# Fitting an antibody to a HicB-like antitoxin

A lone tyrosine sits among glutamates on a helical stretch of our target, an archaeal HicB-like antitoxin from a toxin-antitoxin system. What should an antibody Fv offer such a surface?

Target: MGKPKHYLDIVIVKEKLSTGRPVFVAHCTSLGITSQGSTVEDATKNIKEAIDLYLEECPEKVEEVTSESPPTFSFVEV

Starting antibody: VH: EVQLVESGGGLVQPGGSLRLSCAASEITSRNFLDRWVRQAPGKGLEWVSDILLPQHKSYADSVKGRFSISRDNSKNTMYLQMSDLRAEDTAVYYCARRQAGSPAGMGVWGQGTTVTVSS VL: DIQMTQSPASLSASVGDRVTISCQASQDIGSRLNWYQHKPGRAPKLLIFDASKLHTGVPSRFSGSGSGTHFTLTISSLQPEDIATYYCLQRGIYPTTFGGGTKVEIK

Every structure and outcome here is computed, and none is measured in an assay. Residues are numbered sequentially along each chain, and those marked heavy or light are the antibody's. Each trial mutates the current lead and is compared with it.

## Trial 1

Is binding impaired by changing heavy leucine 33 to isoleucine, arginine 35 to leucine and alanine 100 to aspartate, plus light arginine 91 to leucine?

Prediction: Yes, impaired. These mutations in CDR-H1, H3 and L3 remove positive charge and add negative, which may suit an acidic site poorly. Neither design docks reliably, however, so contacts cannot tell us. The starting antibody stays the current lead.

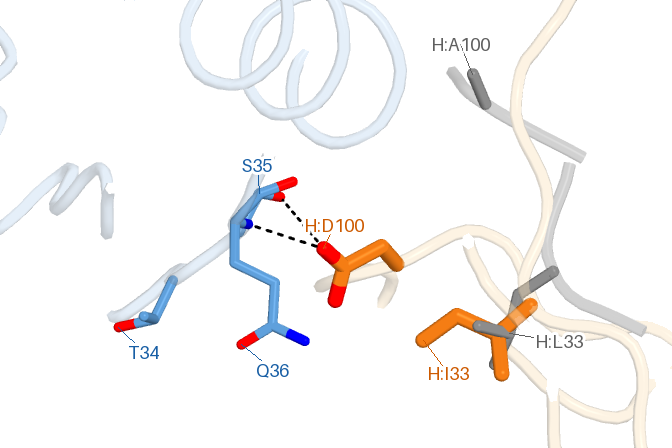
Heavy alanine 100 to aspartate and leucine 33 to isoleucine, with target Thr34, Ser35 and Gln36 and the old antibody overlaid on the new pose (old side chains gray, new orange, target blue). These views use one predicted model apiece and draw its polar contacts as dashes; the text goes by what most predictions agree on, which may be fewer bonds.

## Trial 2

Does changing heavy arginine 35 to phenylalanine and alanine 104 to valine impair binding?

Prediction: Yes, binding is impaired. CDR-H1 and H3 become more hydrophobic, but the pose stays too uncertain to explain the loss. We discard both mutations.

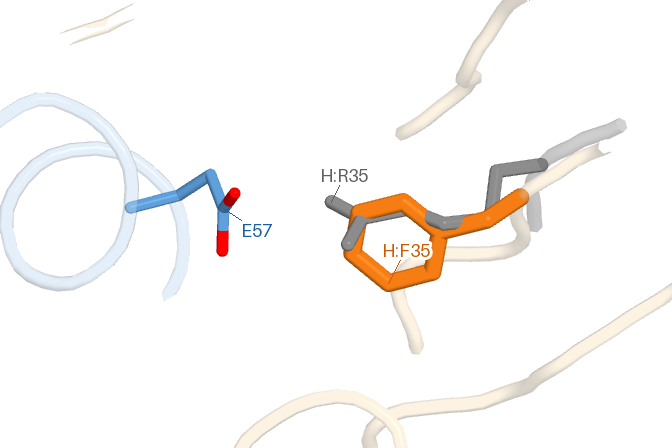
Heavy arginine 35 to phenylalanine, with target Glu57.

## Trial 3

Could heavy arginine 35 to threonine, with light isoleucine 93 to aspartate, cost the antibody some grip?

Prediction: Yes, the grip loosens. The antibody again becomes more negative, though without a settled pose repulsion is only a guess. Neither mutation stays.

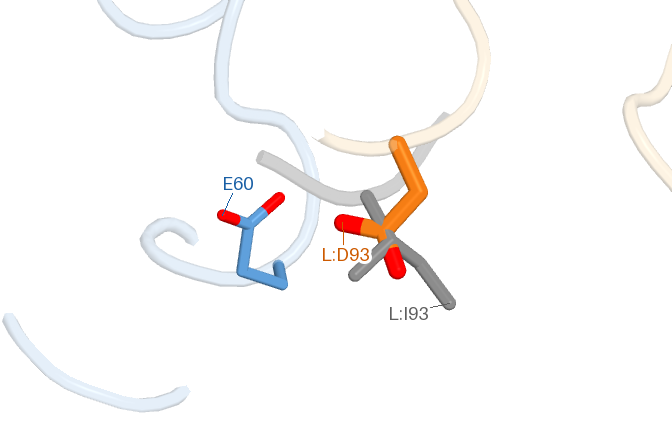
Light isoleucine 93 to aspartate, with target Glu60.

## Trial 4

Does heavy arginine 35 to serine, with light threonine 96 to isoleucine, improve binding?

Prediction: No, it makes binding worse, and we drop the pair. The pose is still unresolved. Every variant so far removes heavy Arg35, which suggests that it matters, although it never changes alone.

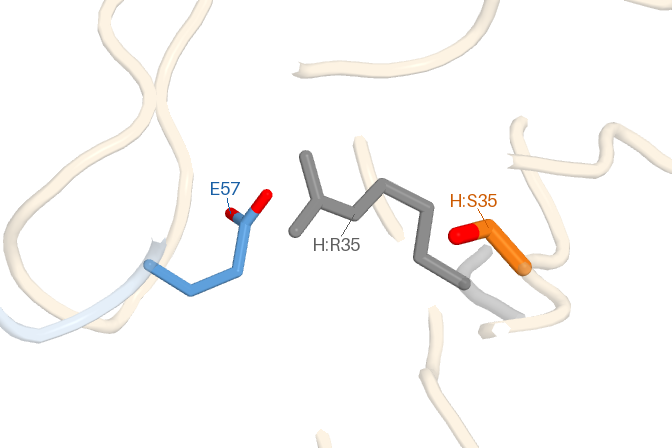
Heavy arginine 35 to serine, with target Glu57.

## Trial 5

In what direction, if any, would heavy leucine 33 to arginine and leucine 52 to valine move binding?

Prediction: Neither way; it stays about level. An extra charge in CDR-H1 and a smaller side chain in H2 yield no dependable pose, and we keep the starting antibody.

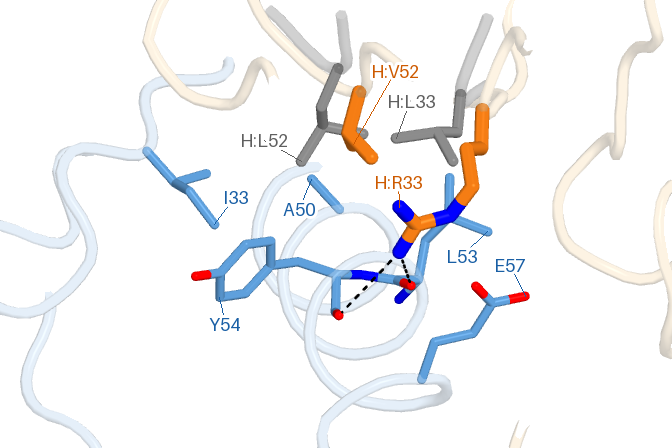
Heavy leucine 33 to arginine and leucine 52 to valine, with target Ile33, Ala50, Leu53, Tyr54 and Glu57.

## Trial 6

Is binding impaired by heavy glycine 107 to tyrosine together with light tyrosine 94 to threonine?

Prediction: Not at all; it is enhanced, and a credible pose appears. In CDR-H3, heavy Tyr107 hydrogen-bonds to target Glu57. In CDR-L3, light Thr94 bonds to target Glu60 through both side chain and backbone. Hydroxyls are good partners for carboxylates, so either mutation could contribute. This becomes the current lead.

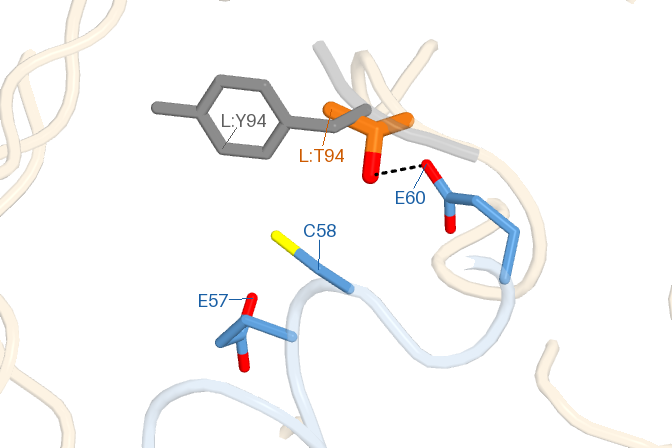
Light tyrosine 94 to threonine, with target Glu57, Cys58 and Glu60.

## Trial 7

Does heavy leucine 33 to alanine impair binding?

Prediction: No, it improves binding, and we keep it. The leucine lies against target Leu53 and Glu57; alanine touches only Glu57. Heavy Ser29 and Arg30 gain hydrogen bonds to target Glu49 and Asn46, respectively, while heavy Asn31 loses one to the Asn46 backbone. Heavy Asp50 no longer sits close to the like-charged Glu57. The smaller side chain probably lets the loops settle more comfortably.

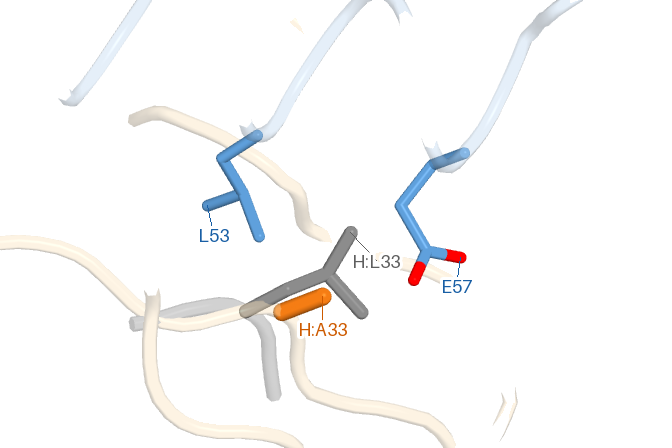
Heavy leucine 33 to alanine, with target Leu53 and Glu57.

## Trial 8

Could heavy tyrosine 107 to histidine weaken the antibody's hold?

Prediction: Yes, the hold weakens. Tyrosine rests against target Glu57 and hydrogen-bonds to it, whereas histidine, perhaps too short, finds no lasting contact. The new bonds from heavy Ser29 and Arg30 also disappear. Tyrosine stays.

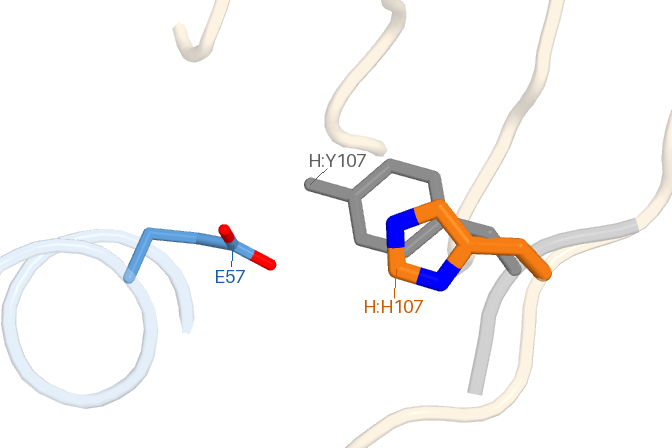
Heavy tyrosine 107 to histidine, with target Glu57.

## Trial 9

Does heavy arginine 98 to tyrosine improve binding?

Prediction: No, binding worsens. This CDR-H3 arginine forms salt bridges with target Glu56 and Glu57. Tyrosine packs against target Leu53 and Glu56 but cannot balance either charge. Light Arg32 and Arg91 pick up salt bridges to Glu56, apparently without making up the loss. We keep the arginine.

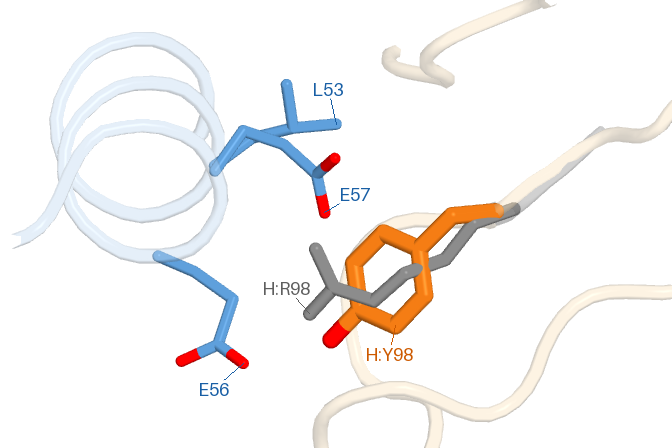
Heavy arginine 98 to tyrosine, with target Leu53, Glu56 and Glu57.

## Trial 10

Which way would binding move with heavy proline 54 to glycine, histidine 56 to phenylalanine and alanine 104 to proline, plus light isoleucine 93 to glutamine?

Prediction: Upward, and all four carry forward. In CDR-H2, heavy Phe56 gives up histidine's hydrogen bond to the target Leu31 backbone but still covers target Ile33 and Tyr54, a plausible home for a nonpolar ring. Heavy Gly54 and Pro104 make no persistent contact, and light Gln93 grazes target Pro59 and Glu60. Heavy Arg98 gains packing against target Leu53. We cannot credit any single mutation.

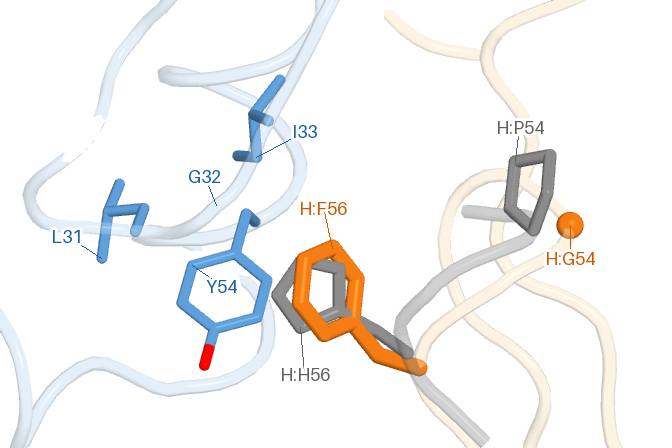
Heavy histidine 56 to phenylalanine and proline 54 to glycine, with target Leu31, Gly32, Ile33 and Tyr54.

## Trial 11

Is binding impaired by heavy leucine 53 to threonine with light arginine 32 to asparagine?

Prediction: Yes, so we reject both. Heavy Leu53, in CDR-H2, nestles against target Ile33 and Ala50; threonine keeps Ala50 but trades Ile33 for target Leu53. In CDR-L1, asparagine only brushes target Pro59, where arginine packs. Either loss could be responsible.

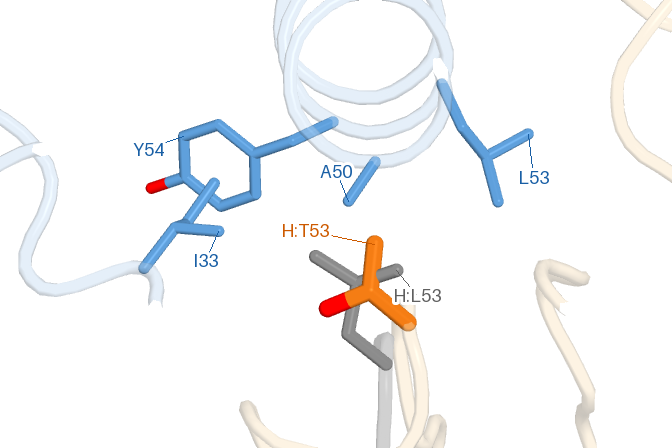
Heavy leucine 53 to threonine, with target Ile33, Ala50, Leu53 and Tyr54.

## Trial 12

Does heavy serine 29 to arginine impair binding?

Prediction: No; binding is left essentially intact. Serine's hydrogen bond to target Glu49 goes, and arginine finds no regular partner, so that bond seems dispensable. The current lead is unchanged.

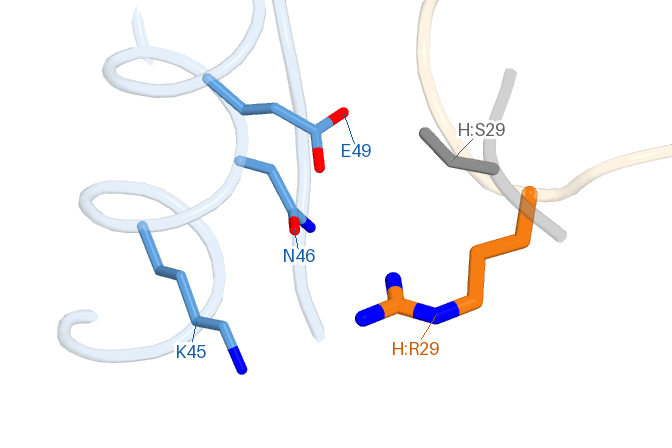
Heavy serine 29 to arginine, with target Lys45, Asn46 and Glu49.

## Trial 13

Could heavy serine 29 to aspartate, arginine 98 to proline and tyrosine 107 to arginine, plus light arginine 91 to leucine, cost some grip?

Prediction: Yes, the grip loosens greatly. Heavy Pro98 cannot form the salt bridges to target Glu56 and Glu57, and heavy Asp29 and Arg107 lose their predecessors' hydrogen bonds. Light position 91 remains peripheral. Trial 9 makes the missing bridges a likely cause, though the blame may be shared. We discard the set.

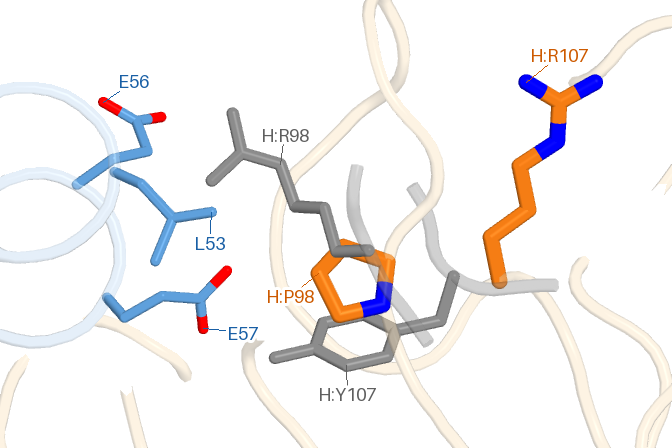
Heavy arginine 98 to proline and tyrosine 107 to arginine, with target Leu53, Glu56 and Glu57.

## Trial 14

Does heavy phenylalanine 56 to leucine, with light glutamine 93 to valine, improve binding?

Prediction: No, it makes binding worse. Leucine still meets target Ile33 and Tyr54, perhaps less fully than a flat ring. Valine loses glutamine's faint touch on target Pro59, and heavy Gln55 shifts its hydrogen bond from the backbone of target Gly32 to that of Thr34. The causes are inseparable, and neither mutation stays.

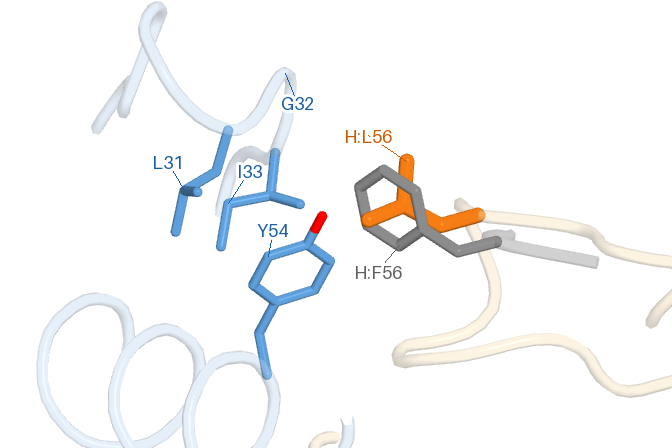
Heavy phenylalanine 56 to leucine, with target Leu31, Gly32, Ile33 and Tyr54.

## Trial 15

In what direction, if any, would heavy leucine 53 to lysine move binding?

Prediction: Downward, so leucine stays. Lysine gains a hydrogen bond to the target Thr34 backbone but, like threonine, abandons target Ile33. Heavy Ser29 and Tyr107 also lose their hydrogen bonds. Even on an acidic target, this spot appears to prefer a hydrophobic side chain.

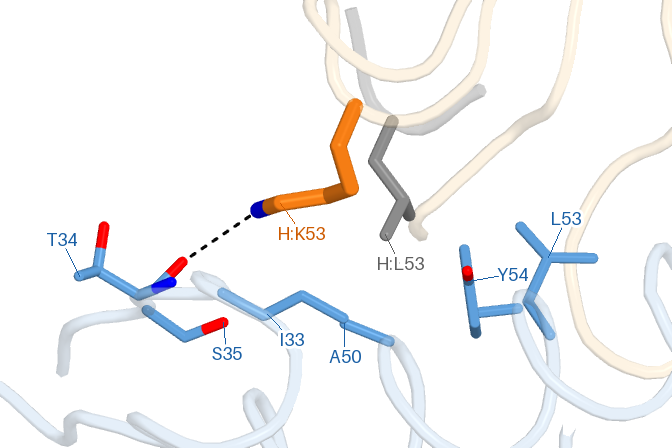
Heavy leucine 53 to lysine, with target Ile33, Thr34, Ser35, Ala50, Leu53 and Tyr54.

## Trial 16

Is binding impaired by light arginine 91 to phenylalanine?

Prediction: Not at all; it is enhanced, and we adopt the mutation. Arginine only skims target Glu56 and Pro59, and phenylalanine skims just Pro59. Heavy Tyr107 even loses its hydrogen bond to target Glu57. The contacts do not explain this gain.

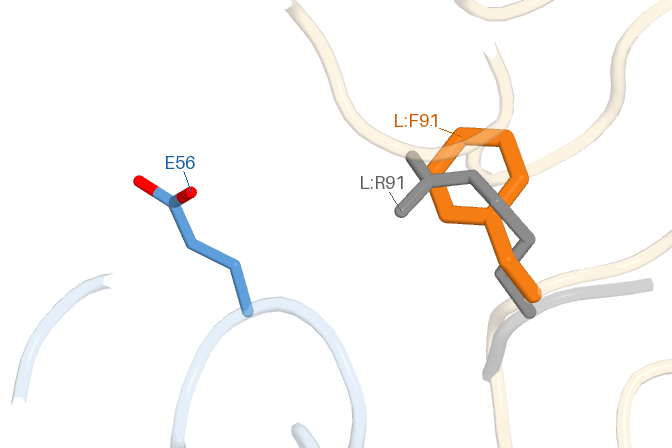
Light arginine 91 to phenylalanine, with target Glu56.

## Trial 17

Does heavy asparagine 31 to serine, with heavy leucine 52 to isoleucine, impair binding?

Prediction: No, it improves binding, and both stay. Serine gives up asparagine's contacts with target Asn46 and Ala50, but bonds to target Glu49 through backbone as well as side chain and packs against target Leu53. Heavy Arg30 gains a salt bridge to Glu49. Isoleucine keeps leucine's contacts with target Tyr54 and Glu57. The closer engagement of Glu49 may explain the gain, though neither mutation is tested alone.

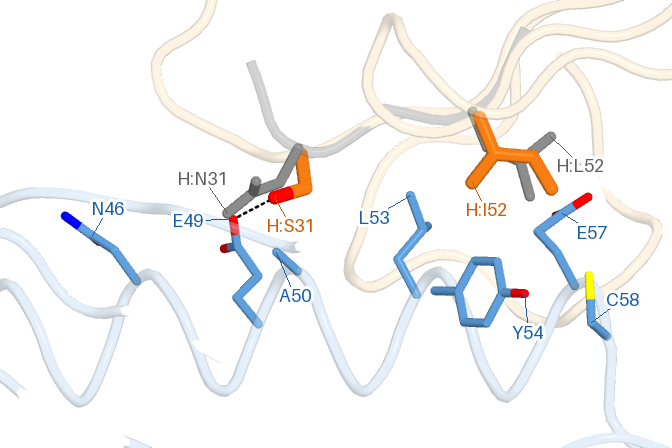
Heavy asparagine 31 to serine and leucine 52 to isoleucine, with target Asn46, Glu49, Ala50, Leu53, Tyr54, Glu57 and Cys58.

## Trial 18

Could heavy alanine 33 to proline cost the antibody some grip?

Prediction: Yes, a great deal. Proline keeps target Glu57 and adds packing against target Leu53, but heavy Arg30 and Ser31 lose their salt bridge and hydrogen bonds to target Glu49. Its rigid ring probably pushes CDR-H1 out of position. Alanine stays.

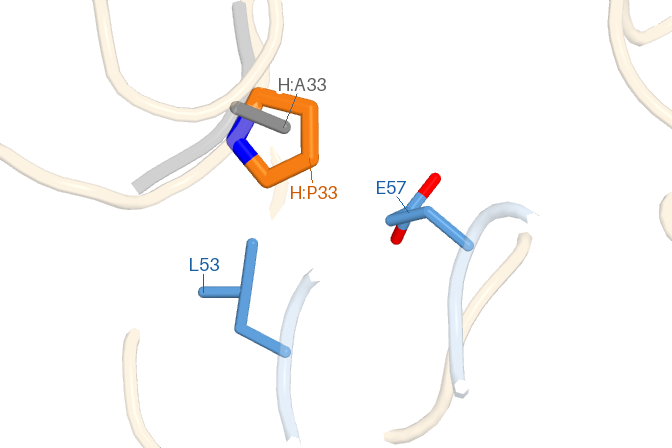
Heavy alanine 33 to proline, with target Leu53 and Glu57.

## What does this target want?

The best design comes from trial 17, with a confidently modelled interface and far better predicted binding than the start.

Final antibody: VH: EVQLVESGGGLVQPGGSLRLSCAASEITSRSFADRWVRQAPGKGLEWVSDIILGQFKSYADSVKGRFSISRDNSKNTMYLQMSDLRAEDTAVYYCARRQAGSPPGMYVWGQGTTVTVSS VL: DIQMTQSPASLSASVGDRVTISCQASQDIGSRLNWYQHKPGRAPKLLIFDASKLHTGVPSRFSGSGSGTHFTLTISSLQPEDIATYYCLQFGQTPTTFGGGTKVEIK

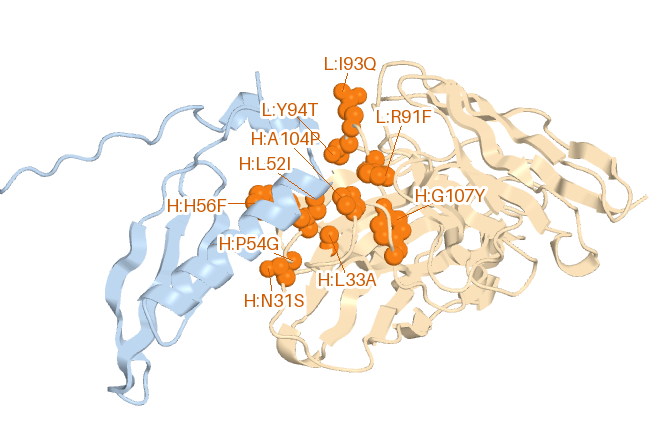
The final complex, with the target pale blue, the antibody pale orange and side chains that differ from the start as orange spheres.

The predictions favor well-placed partners for the target's glutamates. Heavy Arg98 bridges Glu56 and Glu57, and heavy Arg35 also pairs with Glu57. Heavy Arg30 and Ser31 hold Glu49, while light Thr94 hydrogen-bonds to Glu60 and the Glu57 backbone.

Over target Ile33, Ala50, Leu53 and Tyr54, they favor hydrophobic side chains: heavy Ile52, Leu53 and aromatic Phe56, with heavy Gln55 bonding to the target Gly32 backbone alongside. They also prefer a small alanine at heavy 33, tyrosine over histidine at heavy 107 and, for unclear reasons, phenylalanine at light 91.

They argue against removing heavy Arg98 or, less certainly, Arg35, against polar side chains at heavy 53, and against proline at heavy 33. Positive charge is expected to help chiefly where it reaches a carboxylate.